# Substitutions in a minibinder for a cyanobacterial L,D-TPase domain

The target was an L,D-TPase catalytic domain-containing protein from Cyanophyceae.

Target sequence: MRLFAHCIAPLAIAGIFGGATPGLAQMPTGIAPPAGSPTTDSASAGQTVANGHIVLNLQQRRVYLYSGDMLLSSYPVAVGAAETPTPRGQFAVSQMIVNPVWQSPWTGEVHTPGPNSALGLRWIEFATSEAGAFGFHGTPTLDSIGQAASNGCVRMRNEDVVALFSKVNVGTPVTIQ

Starting minibinder: MEKKKIKEIEMLVINKEVYLAIVYEDGSEEMEKAEIVEDDKGLKFYRTKSGVEVPLPNFAKNI

Here is the predicted structure of the unmutated complex.
């Protein structure tokens, strides 16, 4: 029973008695780095992050962005279907493309880029194979988000891939697990 | 001589032709027409005269 009371205290209890303050002001991270300066938040405001890396969890259908050990953001995604899996492993961002152009391999038709394009607003490439390039990209098919529905690429809501794009660079590590 | 690193590429369609607007890490920008080329494995790329390449993600029906 006492374990339960302990679990309750760490978080939402506004009256944690402001008394116990390891690291100041009751925050477990109140002893943040000496630079506990507000500028640490600018990375989450759409600037590229230092020591950033991307982790895609295929089972959860979520992508996570870290700066070092700190989780900055996460987004729901669509991943490859079982027959056409998103490749697991260690990769790195190899290209970053604004307003990617989709061209039909069947007709040669060049489709207008935009939020309703199959690639949406951004392309963040992490691998290539004989099957073509793999990356994170936007999509108009929002009902596929959270499912294993693609032929291997990682679909994101357009606003989410724009946010991820603004925070990463060519060379950013990508772990797909 | 130091090669410029590419930060990102914007793709544009102008008169049904594809152009790459290349943004370098030093902030300079160039724009070049790209054409589809195919390697010996059948993988297709947009390639500029200067050799900048963007693989086509959809030539294997993967999107």
């Amino acid at each position: 029973m006492r374990l339960f009371a302990h679990c309750i205290a760490p978080l939402a209890i506004a009256g944690i008695f402001g008394g116990a303050t390891p690291g100041l002001a009751q925050m477990p991270t109140g002893i943040a780095p000496p630079a506990g300066s507000p500028t640490t938040d600018s990375a989450s405001a759409g600037q590229t992050v230092a020591n950033g890396h991307i982790v895609l969890n295929l089972q959860q259908r979520r992508v996570y962005l870290y700066s070092g050990d700190m989780l900055l953001s996460s987004y729901p995604v669509a991943v490859g279907a079982a027959e056409t899996p998103t490749p697991r492993g260690q990769f790195a961002v190899s290209q970053m493309i604004v307003n990617p152009v989709w061209q039909s391999p069947w007709t040669g038709e060049v489709h207008t880029p935009g939020p309703n394009s199959a690639l949406g607003l951004r392309w963040i490439e992490f691998a290539t194979s004989e099957a073509g390039a793999f990356g994170f990209h936007g999509t108009p098919t929002l009902d596929s988000i959270g499912q294993a529905a693609s032929n291997g690429c990682v679909r994101m809501r357009n606003e989410d891939v724009v946010a991820l794009f603004s925070k990463v660079n060519v060379g950013t590590p990508v772990t797909i697990q | 001589m130091e090669k410029k690193k590419i930060k990102e590429i914007e793709m544009l369609v102008i008169n049904k032709e594809v152009y790459l607007a290349i943004v370098y890490e030093d902030g300079s920008e160039e724009m070049e027409k790209a054409e589809i080329v195919e390697d010996d494995k059948g993988l297709k790329f947009y390639r500029t005269k200067s050799g900048v390449e963007v693989p086509l993600p959809n030539f294997a029906k993967n999107i």

Every structure described here, and every gain, loss or lack of change in binding, was computed rather than measured.

## N15D and I36F

The first candidate changed the binder's Asn15, a loop residue with no lasting target contact, and Ile36, which brushed target Gln103 from strand 4. By the model's reckoning, the variant was a stronger binder than the starting design.

Asp15 stayed clear of the target, while Phe36 settled against Gln103. A broad ring plausibly covered the glutamine better than isoleucine had, though the two substitutions were not tested separately. Both were carried forward, and this candidate became the reference, the design on which further candidates were built and judged.

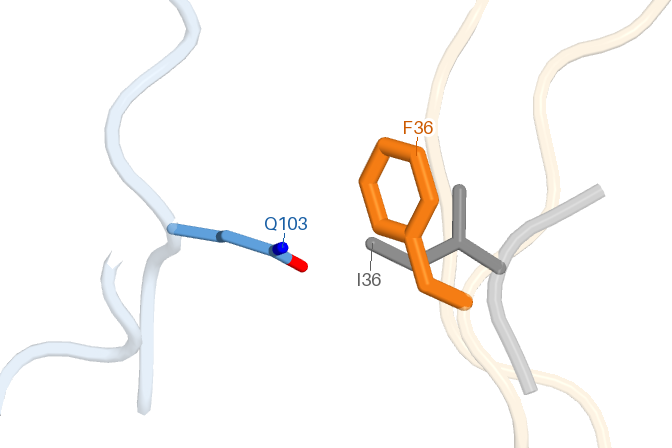
I36F beside target Gln103, with the old side chain gray, the new one orange and target residues blue. These views use one predicted model apiece and draw its polar contacts as dashes; only those that persist from model to model count as bonds in the text.

## E10D and P57V

Glu10, in the binder's first strand, lay against target Val98 and hydrogen-bonded to Asn99. Pro57, in its C-terminal loop, rested on target Leu119 and Trp123. With the reference as the baseline, E10D and P57V sharply lowered predicted affinity.

The binder could no longer be placed reliably. Aspartate has less reach than glutamate, and valine lacks proline's backbone-restraining ring, so two separate anchors may have weakened at once.

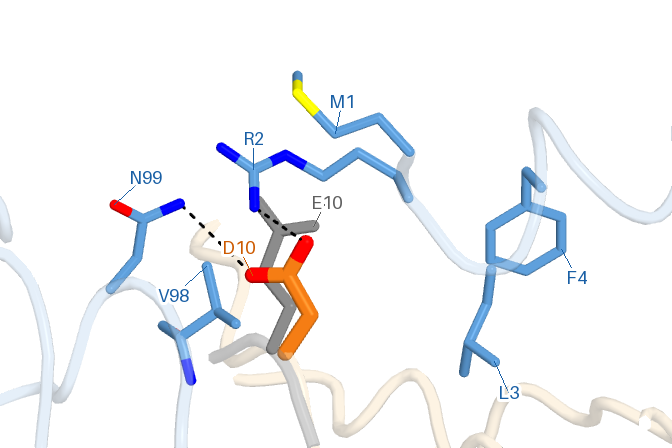
E10D with target Val98, Asn99 and residues Met1 to Phe4.

## L43M and K61I

The binder's Leu43, in strand 5, sat against target Gly132, and its loop residue Lys61 grazed target Asn151. The short version for L43M with K61I: worse predicted binding.

Met43 kept Gly132 and added Thr128, while Ile61 lay against target Pro105 and Trp106. These look like reasonable hydrophobic contacts and do not explain the decline. The reference stood.

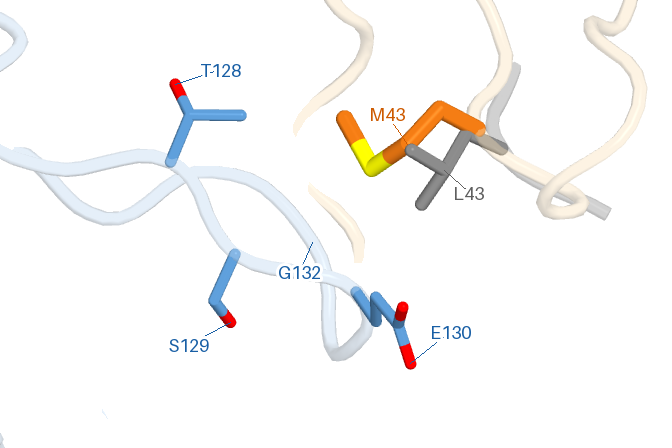
L43M with target Thr128, Ser129, Glu130 and Gly132.

## V23I and L56K

Val23, in the binder's second strand, had no regular target partner, while Leu56 in its C-terminal loop lightly touched target Val101 and Ala133. With V23I and L56K, modelled binding weakened greatly.

Neither new residue held a contact, and the binder's Ile9 lost its packing against target Ile97. A charged lysine may have been poorly suited to leucine's nonpolar surroundings, although the bulkier Ile23 could also have contributed.

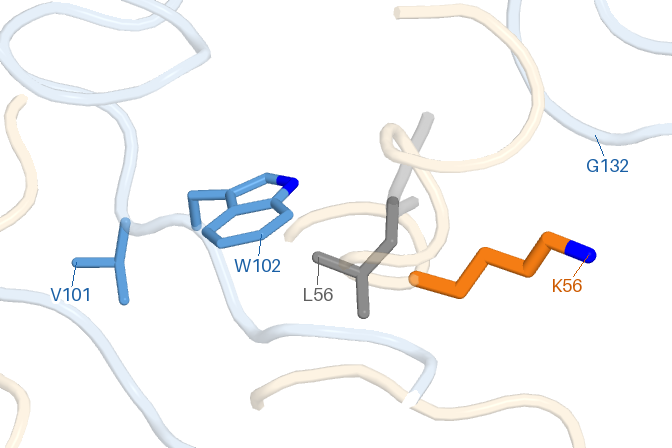
L56K with target Val101, Trp102 and Gly132.

## I6M and L43R

This candidate replaced the binder's Ile6, in a loop at the edge of target Val170, and Leu43, the partner of target Gly132. With I6M and L43R, the binder was predicted to grip the target far less well.

Met6 still only skimmed Val170. Arg43 traded Gly132 for target Glu130, and binder Ile9 came off target Ile97. Despite the opposite charges, no salt bridge to Glu130 appeared. Since methionine had also accompanied a decline, leucine's compact branched shape may have mattered at position 43.

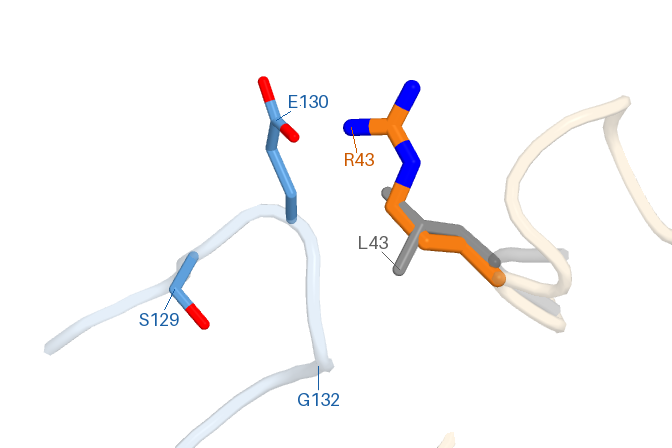
L43R with target Ser129, Glu130 and Gly132.

## K7Q and E10V

Both substitutions fell in the binder's first strand. Lys7 had glancing contacts with target Met96, Asn169 and Val170, and Glu10 engaged target Val98 and Asn99. By the model's reckoning, this variant was a much weaker binder than the reference.

No trustworthy arrangement of the complex emerged. Valine cannot make the side-chain hydrogen bond to Asn99, and this second setback involving position 10 suggested that glutamate's length and polar tip were both useful.

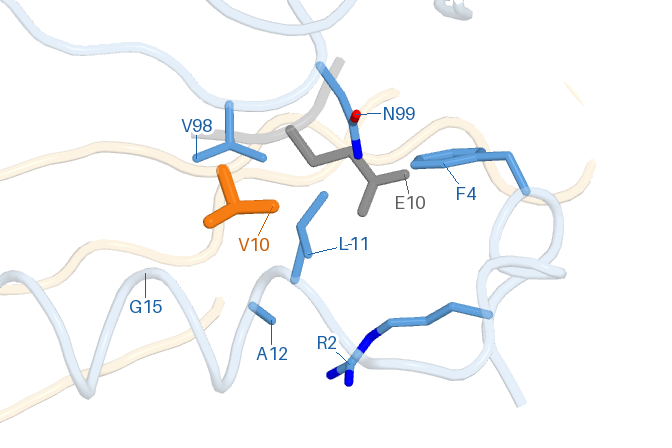
E10V with target Val98 and Asn99 and nearby N-terminal residues, including Arg2 and Phe4.

## I6H and N62Q

The binder's Ile6 just reached target Val170, and Asn62, near its C-terminus, had no persistent contact. Against the reference, I6H and N62Q lowered computed affinity by a wide margin.

His6 brushed target Gln95 and Val170, and Gln62 brushed target Asn151 and Arg155. Such faint contacts do not account for so large a drop. Both replacements of Ile6 had now fared badly, hinting at a role in the binder's own fold.

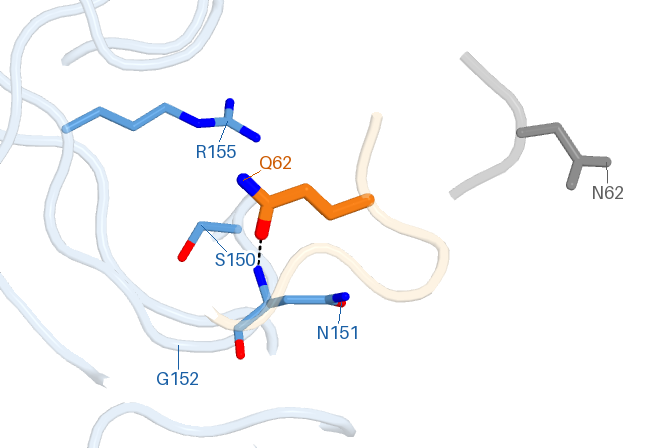
N62Q with target Ser150, Asn151, Gly152 and Arg155, the old binder overlaid on the new pose.

## P55Y and P57S

Two binder prolines were replaced together. Pro55, in strand 6, lightly met target Gln95, Glu125 and Ala133, while Pro57 lay on target Leu119 and Trp123. In short, the pair was expected to worsen binding.

Tyr55 found no stable partner, Ser57 only grazed target Pro105, and binder Ile9 lost target Ile97. The prolines probably offered compact nonpolar surfaces while holding this stretch of backbone in shape, a combination neither replacement could supply.

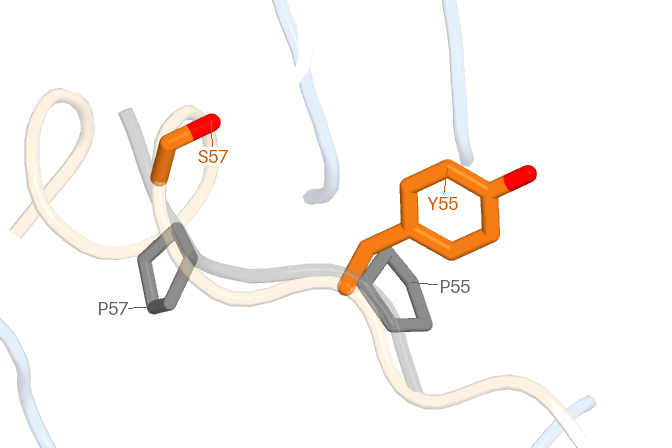
P57S and P55Y, with the old binder overlaid on the new pose and no target residue near enough to draw.

## E8M and L43H

Glu8, in the binder's first strand, leaned against target Met96 and the helix residue Phe165, while Leu43 covered target Gly132. With E8M and L43H, predicted binding weakened severely.

Met8 kept both partners, but His43 had none. The binder moved, losing the hydrogen bonds from its Tyr46 to target Gln103 and from its Glu53 to the target's Gln95. The lost contact at position 43 made histidine the more obvious suspect, though methionine was not cleared.

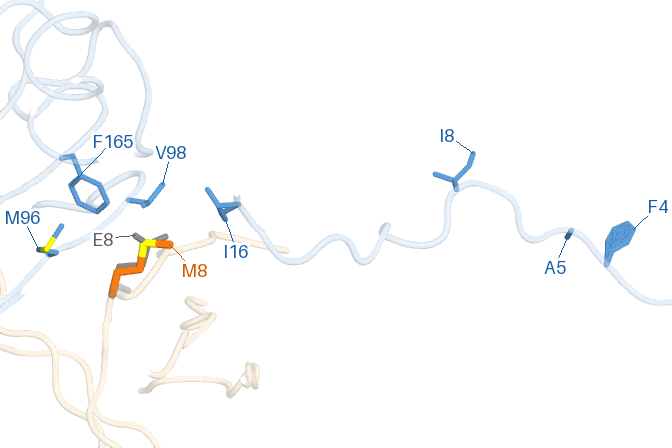
E8M with target Met96, Val98, Phe165 and nearby N-terminal residues, including Phe4.

## K7Q and A21R

Here the binder's Lys7, loosely touching target Met96, Asn169 and Val170, was changed along with Ala21, a strand 2 residue without a target partner. With K7Q and A21R, the modelled grip on the target was poorer.

Gln7 nestled against Asn169 and hydrogen-bonded to it, Arg21 made no contact, and binder Tyr46 lost its bond to target Gln103. A new hydrogen bond at the rim was evidently not enough to offset changes elsewhere.

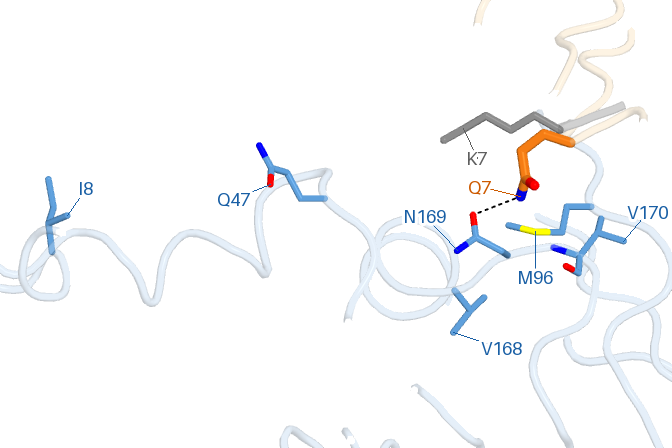
K7Q with target residues including Met96, Val168, Asn169 and Val170.

## E10V and E29K

Valine again replaced the binder's Glu10, the partner of target Val98 and Asn99. It came with a charge reversal at Glu29, which sat in strand 3 without engaging the target. By the model's reckoning, the variant bound more weakly than the reference.

Val10 retained Val98 but lost the Asn99 hydrogen bond, Lys29 remained uninvolved, and the binder sat differently. Packing on its own appeared to do only part of glutamate's job.

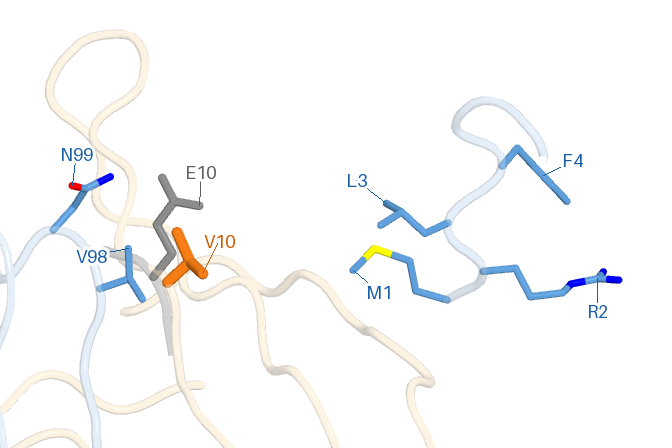
E10V with target Val98, Asn99 and residues Met1 to Phe4.

## E8A and V23L

The binder's Glu8 rested against target Met96 and Phe165, whereas Val23 had no consistent contact. Relative to the reference, E8A and V23L lowered predicted affinity.

Both new residues met target Phe4, near its N-terminus, and position 8 lost its original partners. Alanine was presumably too short to reach them. Length could not be the whole story, however, because methionine had kept those contacts in a candidate that also declined.

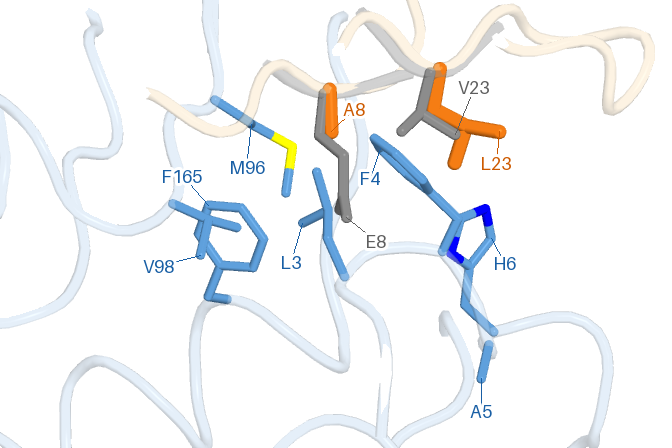
E8A and V23L with target Met96, Val98, Phe165 and residues Leu3 to His6.

## F36Y and L56F

Binder Phe36 lay against target Gln103, and binder Leu56 skimmed target Val101 and Ala133. The short version for F36Y with L56F: binding was predicted to be weaker.

Tyr36 left Gln103, and Phe56 took up contact with it as the binder repositioned. Binder Phe59 gained target Trp123, but Pro57 lost both that tryptophan and Leu119, and Ile9 lost target Ile97. The larger residue at 56 may have displaced the loop, although the added hydroxyl at 36 could also have been responsible.

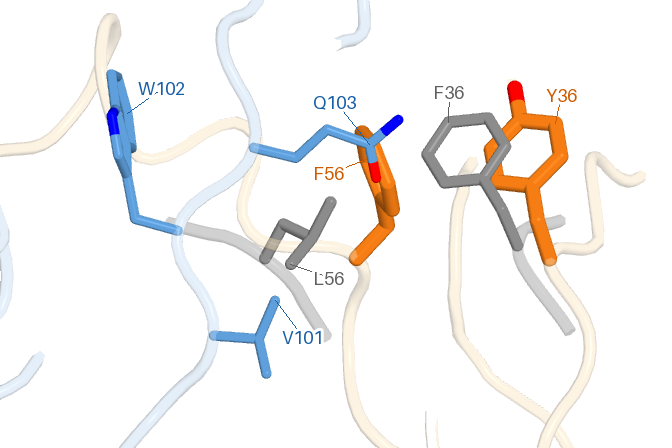
L56F and F36Y with target Val101, Trp102 and Gln103.

## A21Y and E53D

The binder's Ala21 had no target partner, and Glu53, in strand 6, made a backbone hydrogen bond with target Gln95. With A21Y and E53D, computed binding held roughly steady.

Tyr21 stayed out of the interface, and Asp53 preserved the bond, as might be expected of one involving backbone. Elsewhere, binder Leu43 reached target Glu130, and binder Leu56 and Asn62 gained backbone hydrogen bonds with target Ala133 and Asn151, respectively. These brought no clear advantage, and neither substitution was kept.

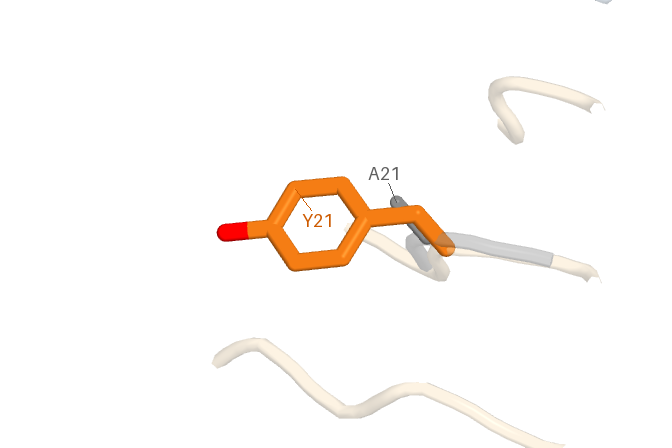
A21Y, with no target residue close enough to be shown.

## I6M and P55G

Both binder residues made only light contacts, Ile6 with target Val170 and Pro55 with target Gln95, Glu125 and Ala133. With I6M and P55G, the binder was expected to hold the target much more poorly.

The model gave no dependable placement. Glycine would have loosened a backbone that proline restrained, but every change at Ile6 had also accompanied a large decline, so either could have been the cause.

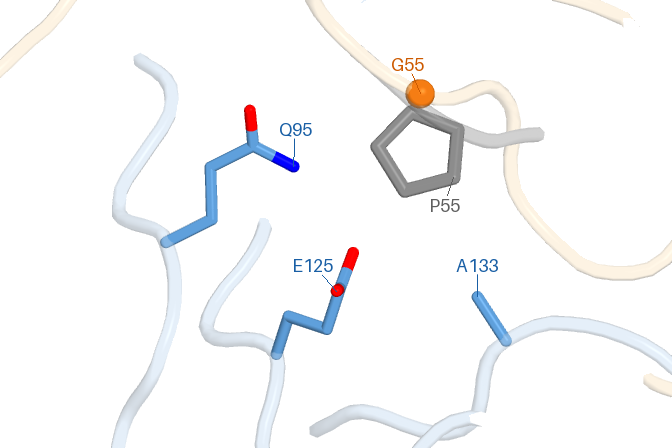
P55G with target Gln95, Glu125 and Ala133.

## E8S and I9V

Binder Glu8 contacted target Met96 and Phe165. Its neighbor Ile9 lay against target Ile97 and paired, backbone to backbone, with Met96 and Val98. By the model's reckoning, this variant was far weaker than the reference.

Its position on the target was left uncertain. Valine normally suits a strand and can make the same backbone bonds, so the likelier problem was the loss of side-chain bulk at two adjacent positions.

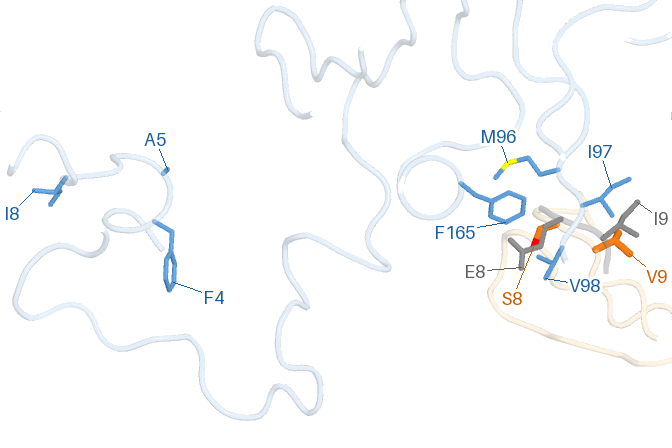
I9V and E8S with target residues including Met96, Ile97, Val98 and Phe165.

## E53S and P57V

The binder's Glu53 had a backbone hydrogen bond with target Gln95, and its Pro57 spanned target Leu119 and Trp123. Taking the reference as the baseline, E53S and P57V reduced modelled affinity.

Ser53 kept only a faint touch on Gln95, Val57 held Trp123 but not Leu119, and binder Phe36 came away from target Gln103. Valine seemed a partial stand-in for proline. Aspartate had preserved the bond at 53 where serine did not, so the side chain may have mattered indirectly.

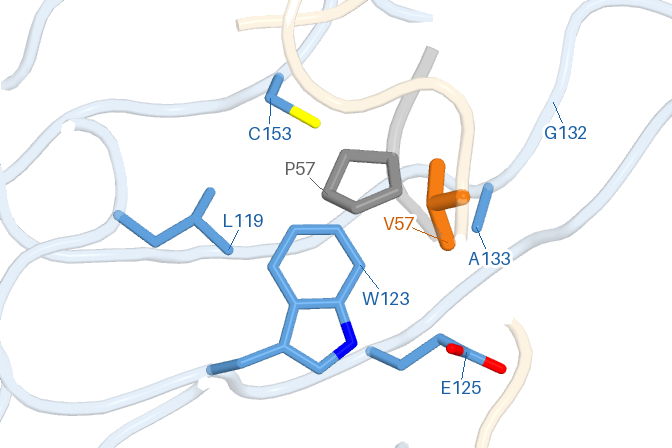
P57V with target residues including Leu119, Trp123, Glu125 and Ala133.

## I9K and E29R

Binder Ile9 paired with the backbone of target Met96 and Val98 and leaned on Ile97, while binder Glu29 had no contact. In brief, I9K with E29R meant much worse predicted binding.

Lys9 kept those interactions and added a hydrogen bond to target Gln95, while Arg29 made none. The binder moved, bringing its Leu56 to target Gln103 and its Ile63 to target Cys153, but breaking the Tyr46 bond to Gln103. The contacts alone did not explain the size of the loss. Lysine may have supported the strand less well than isoleucine, or the charge reversal at 29 may have been costly.

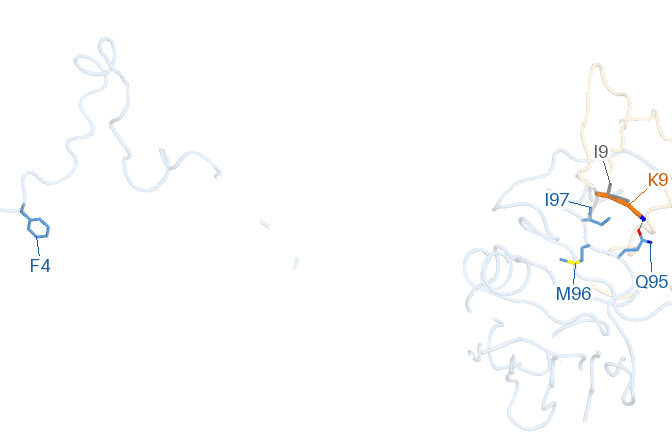
I9K with target Phe4, Gln95, Met96 and Ile97.

## L12Y and N58H

Leu12, in the binder's first strand, had no lasting contact, and Asn58, in its C-terminal loop, grazed target Ala131 and Gly132. With L12Y and N58H, predicted binding improved greatly.

Tyr12 merely brushed target Val101. His58 fitted against target Ala131, Gly132 and Phe134, made a backbone-to-backbone hydrogen bond with Ala133, and hydrogen-bonded to the backbone of Asn151. As the binder resettled, its Pro55 closed on target Glu125, and its Leu56 met Gln103 and also paired with the Ala133 backbone. Binder Ile9 lost target Ile97, so that contact was apparently dispensable.

Histidine offers both a flat packing face and hydrogen-bonding nitrogens, a good match for small residues and accessible backbone. It was the likelier source of the gain, though Tyr12 was not tested separately. Both were kept in the new reference.

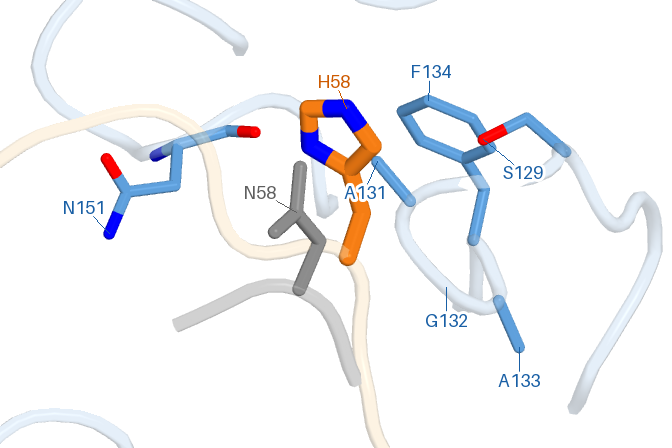
N58H with target Ser129, Ala131, Gly132, Ala133, Phe134 and Asn151.

## The resulting design

The best design carried L12Y, N15D, I36F and N58H. It was predicted to bind far better than the starting minibinder, with a confidently modelled interface.

Final sequence: MEKKKIKEIEMYVIDKEVYLAIVYEDGSEEMEKAEFVEDDKGLKFYRTKSGVEVPLPHFAKNI

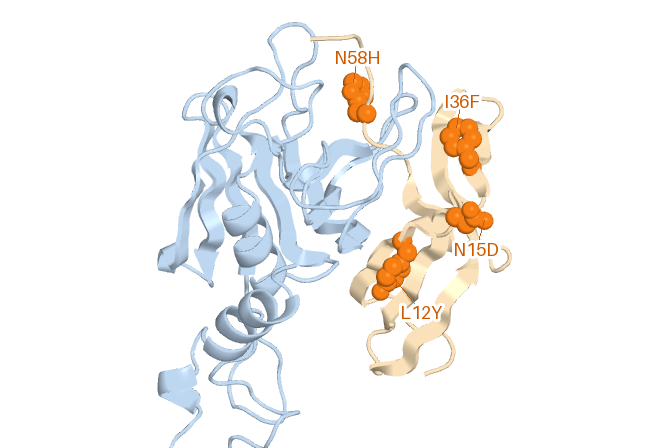
The whole final complex, with the target pale blue, the binder pale orange and the side chains changed from the start as orange spheres.

## What this target wants from a binder

The predictions favored, first, a binder strand paired with target Met96 to Val98 through the backbone of positions 9 and 11. Along it they preferred isoleucine at 9, glutamate at 8 against target Met96 and Phe165, and glutamate at 10 to cover Val98 and bond to Asn99. The nonpolar Met11, Val13 and Val54 covered target Ile97, Pro100 and Val101, but were never varied.

They also favored a well-shaped C-terminal segment, with prolines at 55 and 57, the latter on target Leu119 and Trp123, and leucine between them. Histidine at 58 suited the target's Ala131 to Phe134 stretch and the Asn151 backbone, and the binder's Phe59 lay on target Pro105 and Trp106. Around these, the preferred binder residues were phenylalanine at 36 and the hydrogen-bonding Tyr46 for target Gln103, leucine at 43 for Gly132, and an acidic residue at 53 beside Gln95.

The predictions disfavored shortening positions 8 to 10, removing either proline, replacing Ile6 or Leu43, and putting lysine at 9 or 56. Because substitutions always came in pairs, each of these preferences remained an inference. Extra contacts repeatedly failed to raise predicted affinity, and the largest gain came when a loosely engaged loop position acquired both packing and backbone hydrogen bonds while the strand pairing stayed intact.